# Designing a minibinder for CyaY

The target is the iron donor protein CyaY from Endozoicomonas.

Target sequence: MALARIFHLSIEVTLHVVAALSLHRRFYQQRRKQAKIRPFRLNCTETGMKERQYNELLDGLMLAIEDAIDDAGLDIDYETSAGILTLTCEDNSKIILSRQTPLLQLWMAARSGGFHFDYDEEQGDWLLDGRGETFLAVLNRCLTEQTGDTVQLSI

Starting binder sequence: PTRLERRLDEIERLIQKMPDSEDMNQARETFRKLRKLVRQNPAIVREVDAEEENGPGLGGDYDEDDVNELVRLARRLLRLLRRAQRKAAKQ

Computed backbone of the complex, before any changes:
């Protein structure tokens, strides 16, 4: 069997696996949404409760970034270790998303520099230095610079 | 065996025939993790198979982290295989 056909078949079967598991996750999430009719209220008066919300927000954001990269078909590798999401572009340049938990910040290190984001509850978004660009706008700009193609992830 | 398990058997057979490369080493490692998690979650595996046959059922009670990790591992495997294919085509 030719190598090209072996790759084609393996990708085809793996696509079926991804489809089946993704559908199952969608059904699972649908059932959970129907079981919860009240939004969770966060008590912001205690550091431990703010830290839990902060981690939940970042866990969700990092998963959404991974899903967006996969859905867009981008040739970007990603790996999460110890709460740090590392994106590796085709040229081996990196974008590192890390947590600065004592400040409740999201930090990004990219070729163009370091960026610090604060969560703005009114906008429901991570803002550069608490008032500037959104996290996604900065990420898309950095990915565009490091891949050489326009990147516009949606989350 | 379920459809998922048959597909994993086929993937294993196919990736064993591929040349070694950094992407393929990572793909094989990712596949081993995927197979291990599938073995640890027979309730999810049965439900996935039933859902492919008959659509959504009542569902079981299992760890959301395991469902998410199964999807993540499968997507990572797909990405690594596509990358390896592209590099092989450039030869």
């Amino acid at each position: 069997m030719a190598l090209a056909r072996i790759f084609h078949l393996s990708i085809e079967v793996t696509l079926h696996v991804v489809a089946a598991l993704s559908l199952h996750r969608r059904f699972y999430q649908q059932r959970r949404k129907q079981a919860k009719i009240r939004p969770f209220r966060l008590n912001c008066t205690e550091t431990g409760m703010k830290e839990r919300q902060y981690n939940e927000l970042l866990d969700g954001l990092m998963l959404a970034i991974e899903d967006a990269i996969d859905d867009a078909g981008l040739d970007i590798d990603y790996e999460t270790s110890a709460g740090i999401l590392t994106l590796t572009c085709e040229d081996n340049s990196k974008i590192i998303l890390s947590r600065q938990t004592p400040l409740l910040q999201l930090w990004m290190a990219a070729r163009s520099g370091g960026f610090h984001f604060d969560y703005d509850e009114e906008q429901g978004d991570w803002l550069l230095d608490g008032r500037g660009e959104t996290f996604l706008a900065v990420l898309n700009r950095c990915l565009t610079e490091q891949t050489g193609d326009t990147v516009q992830l949606s989350i | 065996p379920t459809r998922l398990e048959r597909r994993l058997d086929e993937i294993e057979r196919l990736i064993q025939k591929m040349p070694d490369s950094e992407d393929m080493n990572q793909a094989r490692e990712t596949f081993r993790k995927l197979r291990k998690l599938v073995r640890q979650n027979p309730a999810i595996v049965r439900e996935v198979d039933a859902e492919e046959e008959n659509g959504p059922g009542l569902g079981g009670d299992y760890d959301e982290d395991d469902v998410n990790e199964l999807v993540r591992l499968a997507r990572r495997l797909l990405r690594l295989l596509r990358r390896a294919q592209r590099k092989a085509a450039k030869q």

All structures and changes in binding described here come from computation, not from measurement.

## The rim of the interface

What happens with K17Q/P56E, in the binder's first helix and a loop? The pair is predicted to be harmless. Glutamine lies against target I6 as lysine does, while E56 gives up proline's contact with target F27. Binder G60 gains a backbone hydrogen bond to target R31, and binder R72 loses a salt bridge to target E66. These changes may offset one another, and the starting design remains the parent sequence.

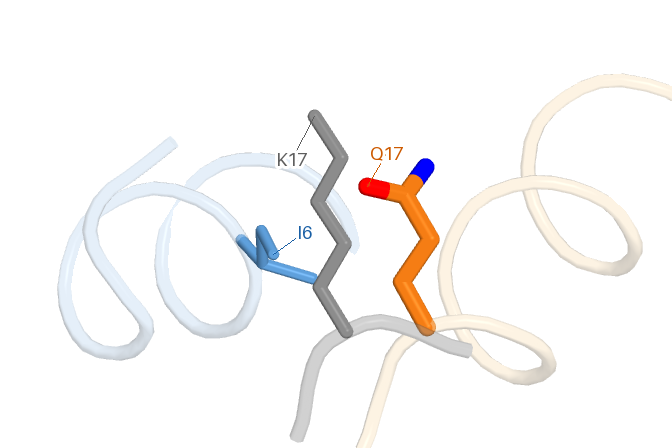
K17Q beside target I6, with the old side chain in gray, the new one in orange and the target in blue. Each close-up shows one of several predicted models, with close polar atoms joined by dashes; some don't hold up in repeat predictions, and the text doesn't count them.

How does M18I fare, in the loop after the first helix? Affinity is expected to stay about the same. Isoleucine keeps methionine's contacts with target I6 and F7 and also reaches L3. Both side chains suit this nonpolar patch, but the added contact brings no evident gain, and the mutation is not kept.

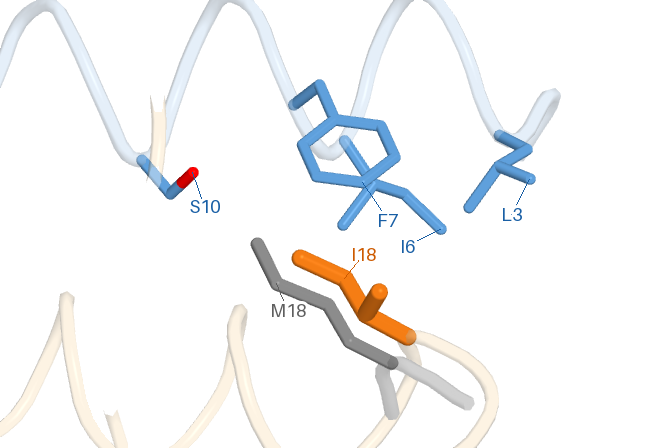
M18I with target L3, I6, F7 and S10.

## The nonpolar face of the target helix

What does P19D/L78N do? This design is expected to be a much weaker binder and is dropped. In the parent sequence, loop residue P19 touches target L3, and L78 in the fourth helix nestles among target I11, T14, L15 and V18. The mutant has no reliable modelled placement. Polar groups may be costly against these largely nonpolar surfaces, though either mutation could be responsible.

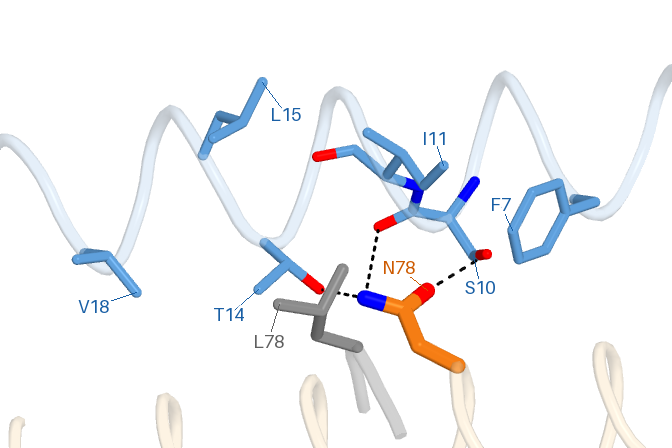
L78N with target F7, S10, I11, T14, L15 and V18.

And I44Q/A74R, in the third and fourth helices? The combination is predicted to be very harmful and is also discarded. Binder I44 only grazes target H24, whereas the small A74 sits against target V18. A long, charged arginine plausibly fits badly there, but the mutant's position is too uncertain to show a clash, and I44Q could contribute.

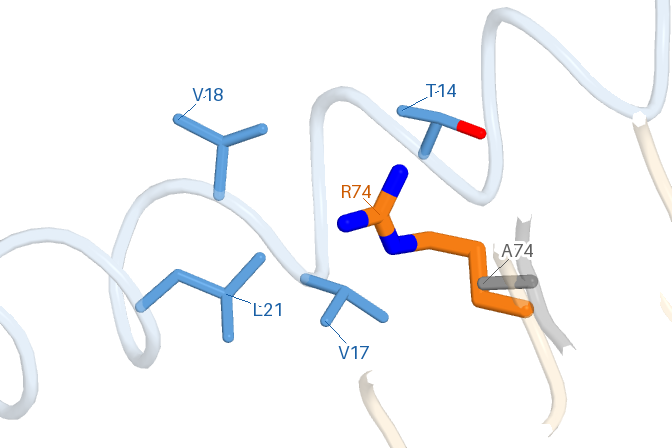
A74R with target T14, V17, V18 and L21.

What about M18N, back in the loop? It is predicted to be harmless, and the parent sequence stands. Asparagine retains the contact with target F7 but not with I6. Binder L14 also loses touch with I6, while binder L81 picks up target I11. Since both isoleucine and asparagine are tolerated, position 18 seems to depend little on hydrophobicity.

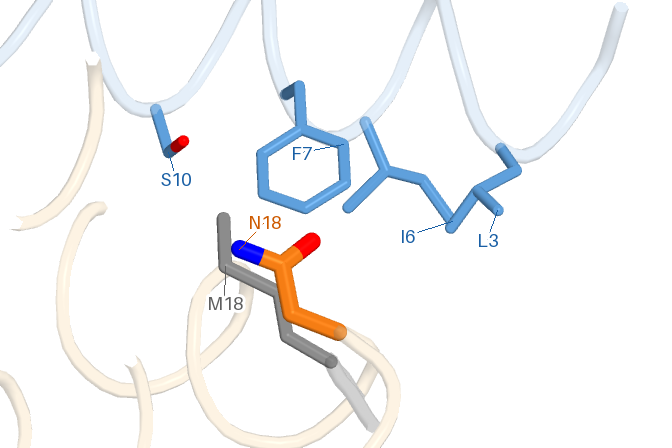
M18N with target L3, I6, F7 and S10.

How does R82Q, in the fourth helix, affect binding? It is expected to enhance affinity, and this design becomes the parent sequence. Arginine and glutamine both rest against target I11, so the contacts alone do not explain the gain. One possibility is that a neutral amide is easier to accommodate than a positive charge beside this hydrophobic side chain.

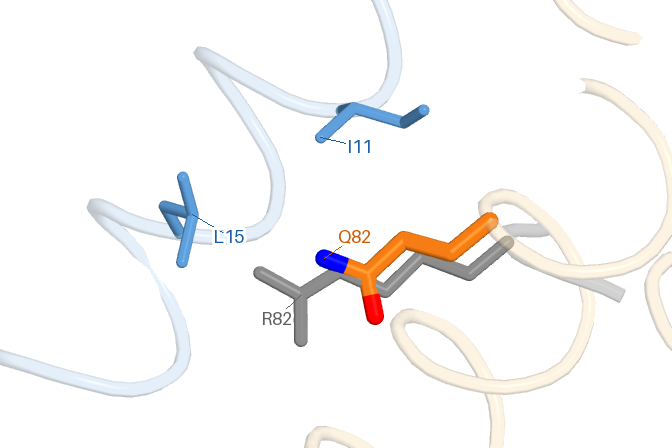
R82Q with target I11 and L15.

What follows from E10Y in the first helix? The design is expected to be neither a stronger nor a weaker binder than the parent sequence, and is not adopted. Tyrosine touches target V13 just as glutamate does, and binder R79 gains a contact with target I76. The aromatic ring finds no new partner, which may be why it adds nothing.

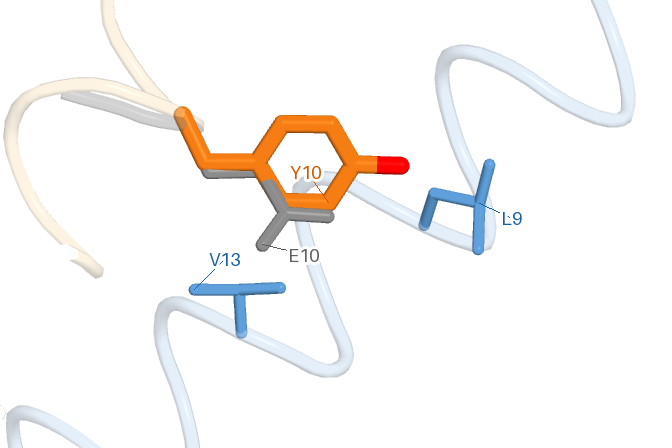
E10Y with target L9 and V13.

## Along the binder's fourth helix

Does E64N/R72K change the picture? The pair is predicted to be harmless and is not retained. Binder E64 lies against target Y28 and R32 and forms a salt bridge with R32, whereas N64 makes a backbone hydrogen bond with Y28. The neighboring binder D65 takes over the bridge, and binder V67 gains contact with Y28. K72 stays against target E66 and adds a salt bridge to it. These exposed charges appear able to trade partners at little cost.

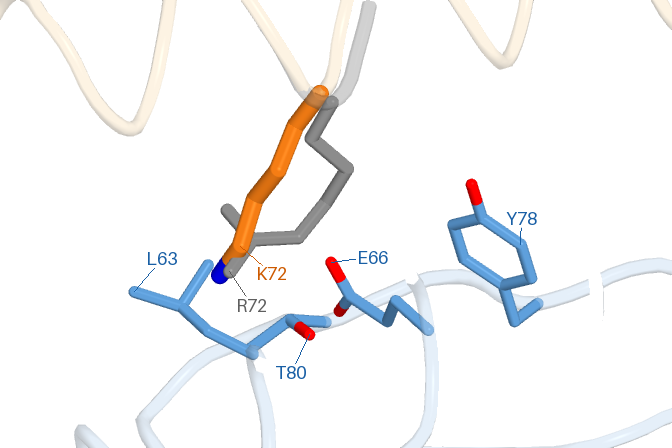
R72K with target L63, E66, Y78 and T80.

What happens with L78A alone? Little change in affinity is expected, so the parent sequence keeps its leucine. Alanine loses target I11 and only brushes T14, L15 and V18, while binder L81 gains contact with I11. Leucine's bulk therefore seems dispensable. If L78N contributes to the predicted loss with P19D/L78N, its polarity is a likelier cause than its size.

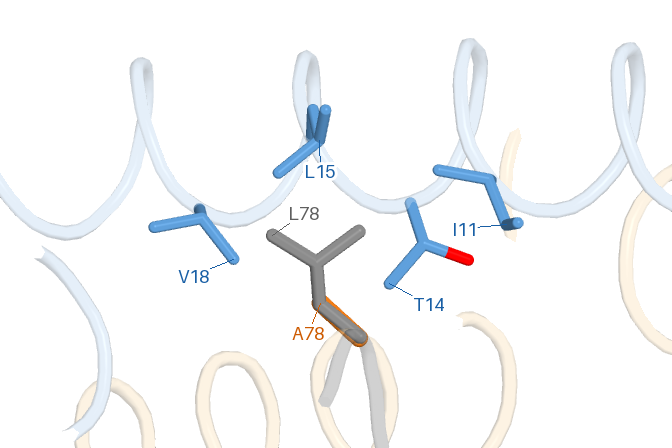
L78A with target I11, T14, L15 and V18.

How does I44S/R76V compare? These mutations are predicted to be harmless, and neither is carried forward. Serine, like isoleucine, makes only glancing contact with target H24. Binder R76 hydrogen-bonds to the backbone of target Y78, which a valine side chain cannot do, and V76 finds no lasting partner. That bond appears optional. Tolerance of a polar residue at 44 also shifts suspicion toward A74R in the earlier pair, without settling the matter.

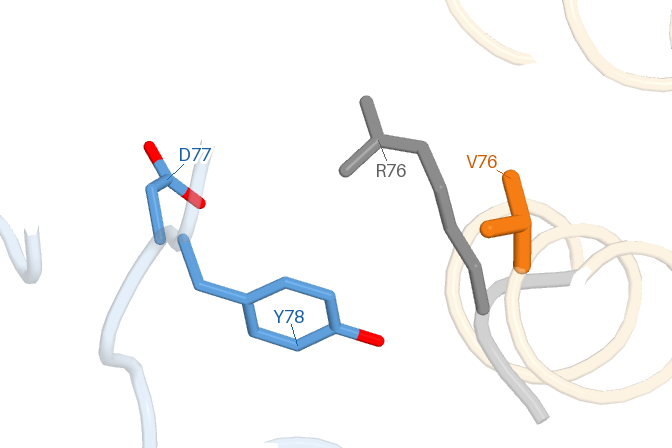
R76V with target D77 and Y78.

## The first and third helices and their neighbors

What is the effect of R7I/E47L? The pair is expected to reduce affinity sharply and is rejected. In the parent sequence, binder R7 stretches across target V13, H16 and V17, and binder E47 rests against target H24. No trustworthy pose emerges for the mutant. Isoleucine may lack arginine's reach, or leucine may suit the polar histidine poorly, and this design cannot separate the two.

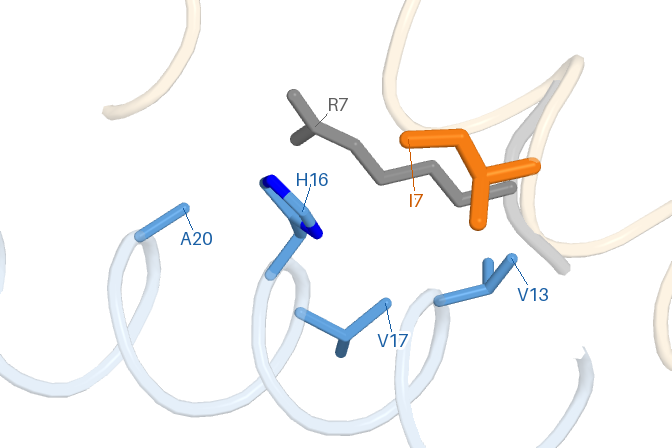
R7I with target V13, H16, V17 and A20, with the variant laid onto the earlier design's pose.

How does M18I behave now that Q82 is present? It is again predicted to be harmless, and is again left out. Isoleucine adds target L3 to the I6 and F7 contacts, and binder L81 gains target I11. As before, touching more of the target need not improve the prediction.

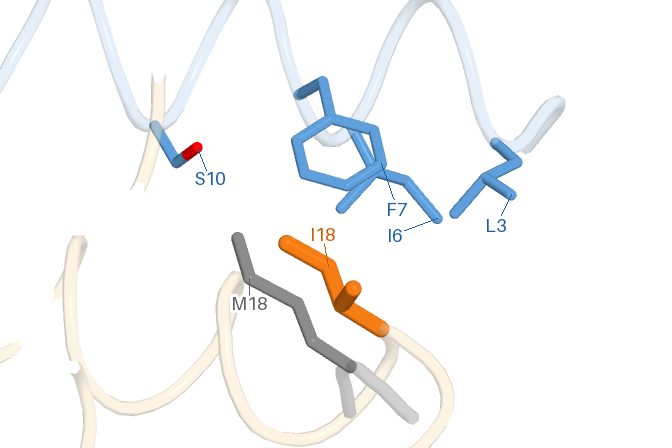
M18I with target L3, I6, F7 and S10.

What comes of K17M/R79L, in the first and fourth helices? A much weaker binder is expected, and the parent sequence is unchanged. Binder K17 touches target I6, and binder R79 forms a salt bridge with target D70. The mutant cannot be placed with any certainty. Leucine cannot pair with an aspartate, and position 17 has already tolerated glutamine, so R79L is the likelier cause, although it is not tested alone.

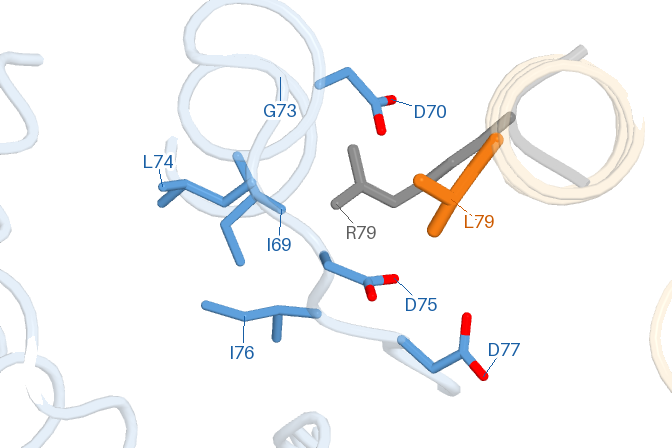
R79L with target I69, D70, G73, L74, D75, I76 and D77, with the variant laid onto the earlier design's pose.

And Q16R/E47D, in the first and third helices? This design is expected to be a stronger binder, and it becomes the parent sequence, with Q82 retained. Neither glutamine nor arginine at binder position 16 contacts the target consistently. D47 keeps glutamate's charge but, being shorter, only skims target H24. The contacts do not account for the gain, and neither mutation can be credited on its own.

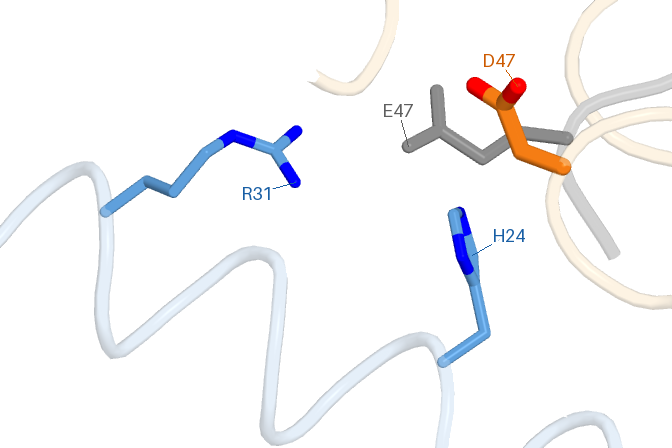
E47D with target H24 and R31.

What does D49Q, also in the third helix, do? It is expected to leave affinity about where it is, and is not kept. Neither side chain has a regular partner on the target, which may explain why the charge matters little. Elsewhere, binder V67 gains contact with target Y28 and binder R75 with target D67, without evident benefit.

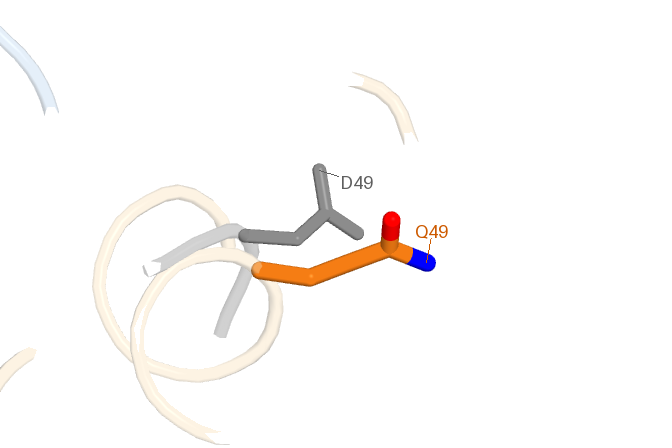
D49Q, with no target residue near enough to draw.

## Around the loop before the fourth helix

How does the loop respond to P56E/Y62V? The pair is predicted to be harmful and is set aside. E56 again loses target F27. Binder Y62 lies against target H24 and Y28, hydrogen-bonds to H24 and makes a backbone hydrogen bond with Y28, while valine keeps only a nonpolar contact with Y28. New contacts from binder D47 to target H24 and binder R75 to target D67 do not make up the difference. Because P56E is tolerated alongside K17Q, losing the tyrosine's ring and hydroxyl is the more probable cause.

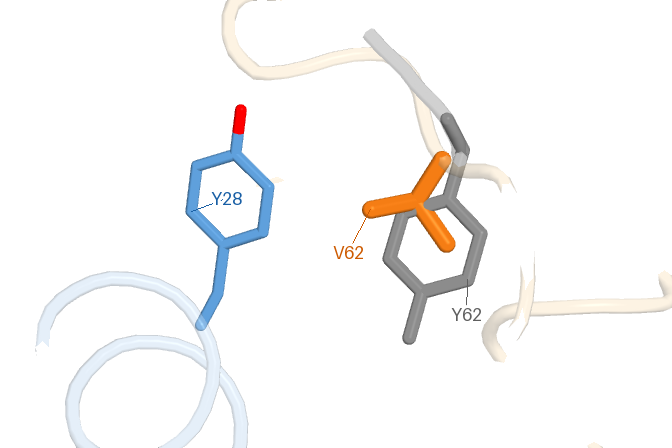
Y62V with target Y28, with the old binder laid onto the new pose.

What about M18I/D61E, in separate loops? No appreciable change in affinity is expected, and the parent sequence stays. I18 once more touches target L3, I6 and F7, and neither acidic side chain at 61 engages the target steadily. Binder I44 settles against target H24, while binder Y62 loses its backbone hydrogen bond with target Y28, suggesting that this bond is not essential.

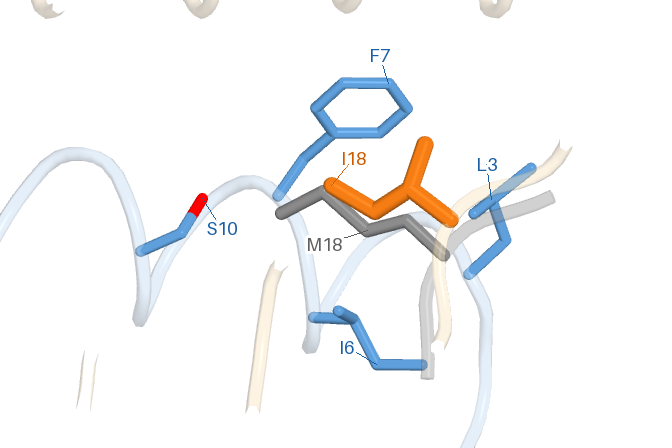
M18I with target L3, I6, F7 and S10.

How does E69Q, early in the fourth helix, fare? It is expected to reduce affinity and is not adopted. Neither glutamate nor glutamine has a persistent target contact, yet binder Y62 loses its hydrogen bond to target H24. The effect may be indirect, with the charge at 69 helping to hold the nearby loop in place. The same bond disappears with P56E/Y62V, which supports its importance without proving it.

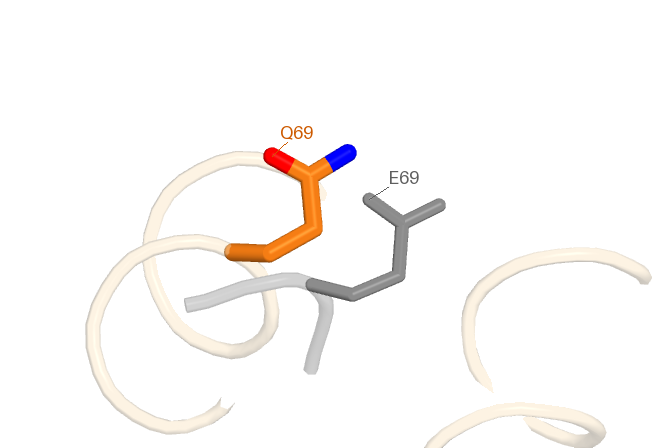
E69Q, with no target residue near enough to draw.

## What the predictions favor against CyaY

The best design carries Q16R/E47D/R82Q. It is expected to be a much stronger binder than the starting design, and its interface is modelled with confidence.

Final binder sequence: PTRLERRLDEIERLIRKMPDSEDMNQARETFRKLRKLVRQNPAIVRDVDAEEENGPGLGGDYDEDDVNELVRLARRLLRLLQRAQRKAAKQ

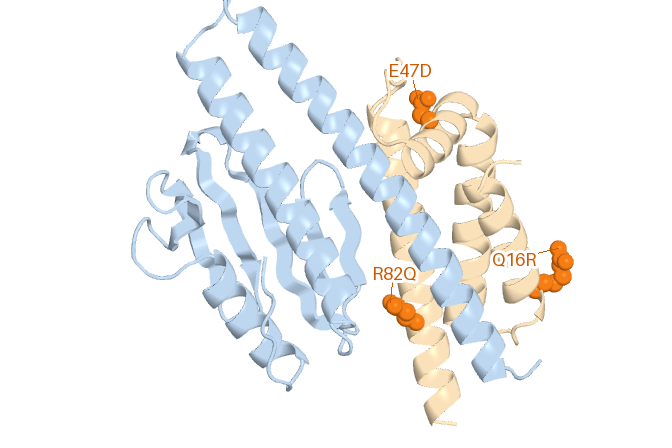
The whole final complex, with the target in pale blue, the binder in pale orange and side chains that differ from the start as orange spheres.

The predictions favor a largely nonpolar surface along the target helix from L3 to L21, supplied by binder L4, I11, L14, L70, V71, A74, L77, L78 and L81, though most of these are never varied. Position 74 seems best kept small and position 78 nonpolar, with either leucine or alanine serving. At 82, neutral glutamine is preferred to arginine beside target I11.

Around this surface, the predictions favor Y62 with its hydrogen bond to target H24, a positive R79 facing target D70 and D77, and the long R7 across target V13, H16 and V17. The evidence for each comes mainly from paired mutations, as does that for R16 with D47. E69 is favored despite lacking a steady target contact.

Binder positions 10, 18, 49, 64, 72 and 76 accept the substitutions tried, and extra contacts there bring no predicted gain. The changes to avoid are polar or charged groups pressed into the nonpolar face, and hydrophobic replacements for R7, E47 or R79, all of which appear in designs expected to be much weaker binders.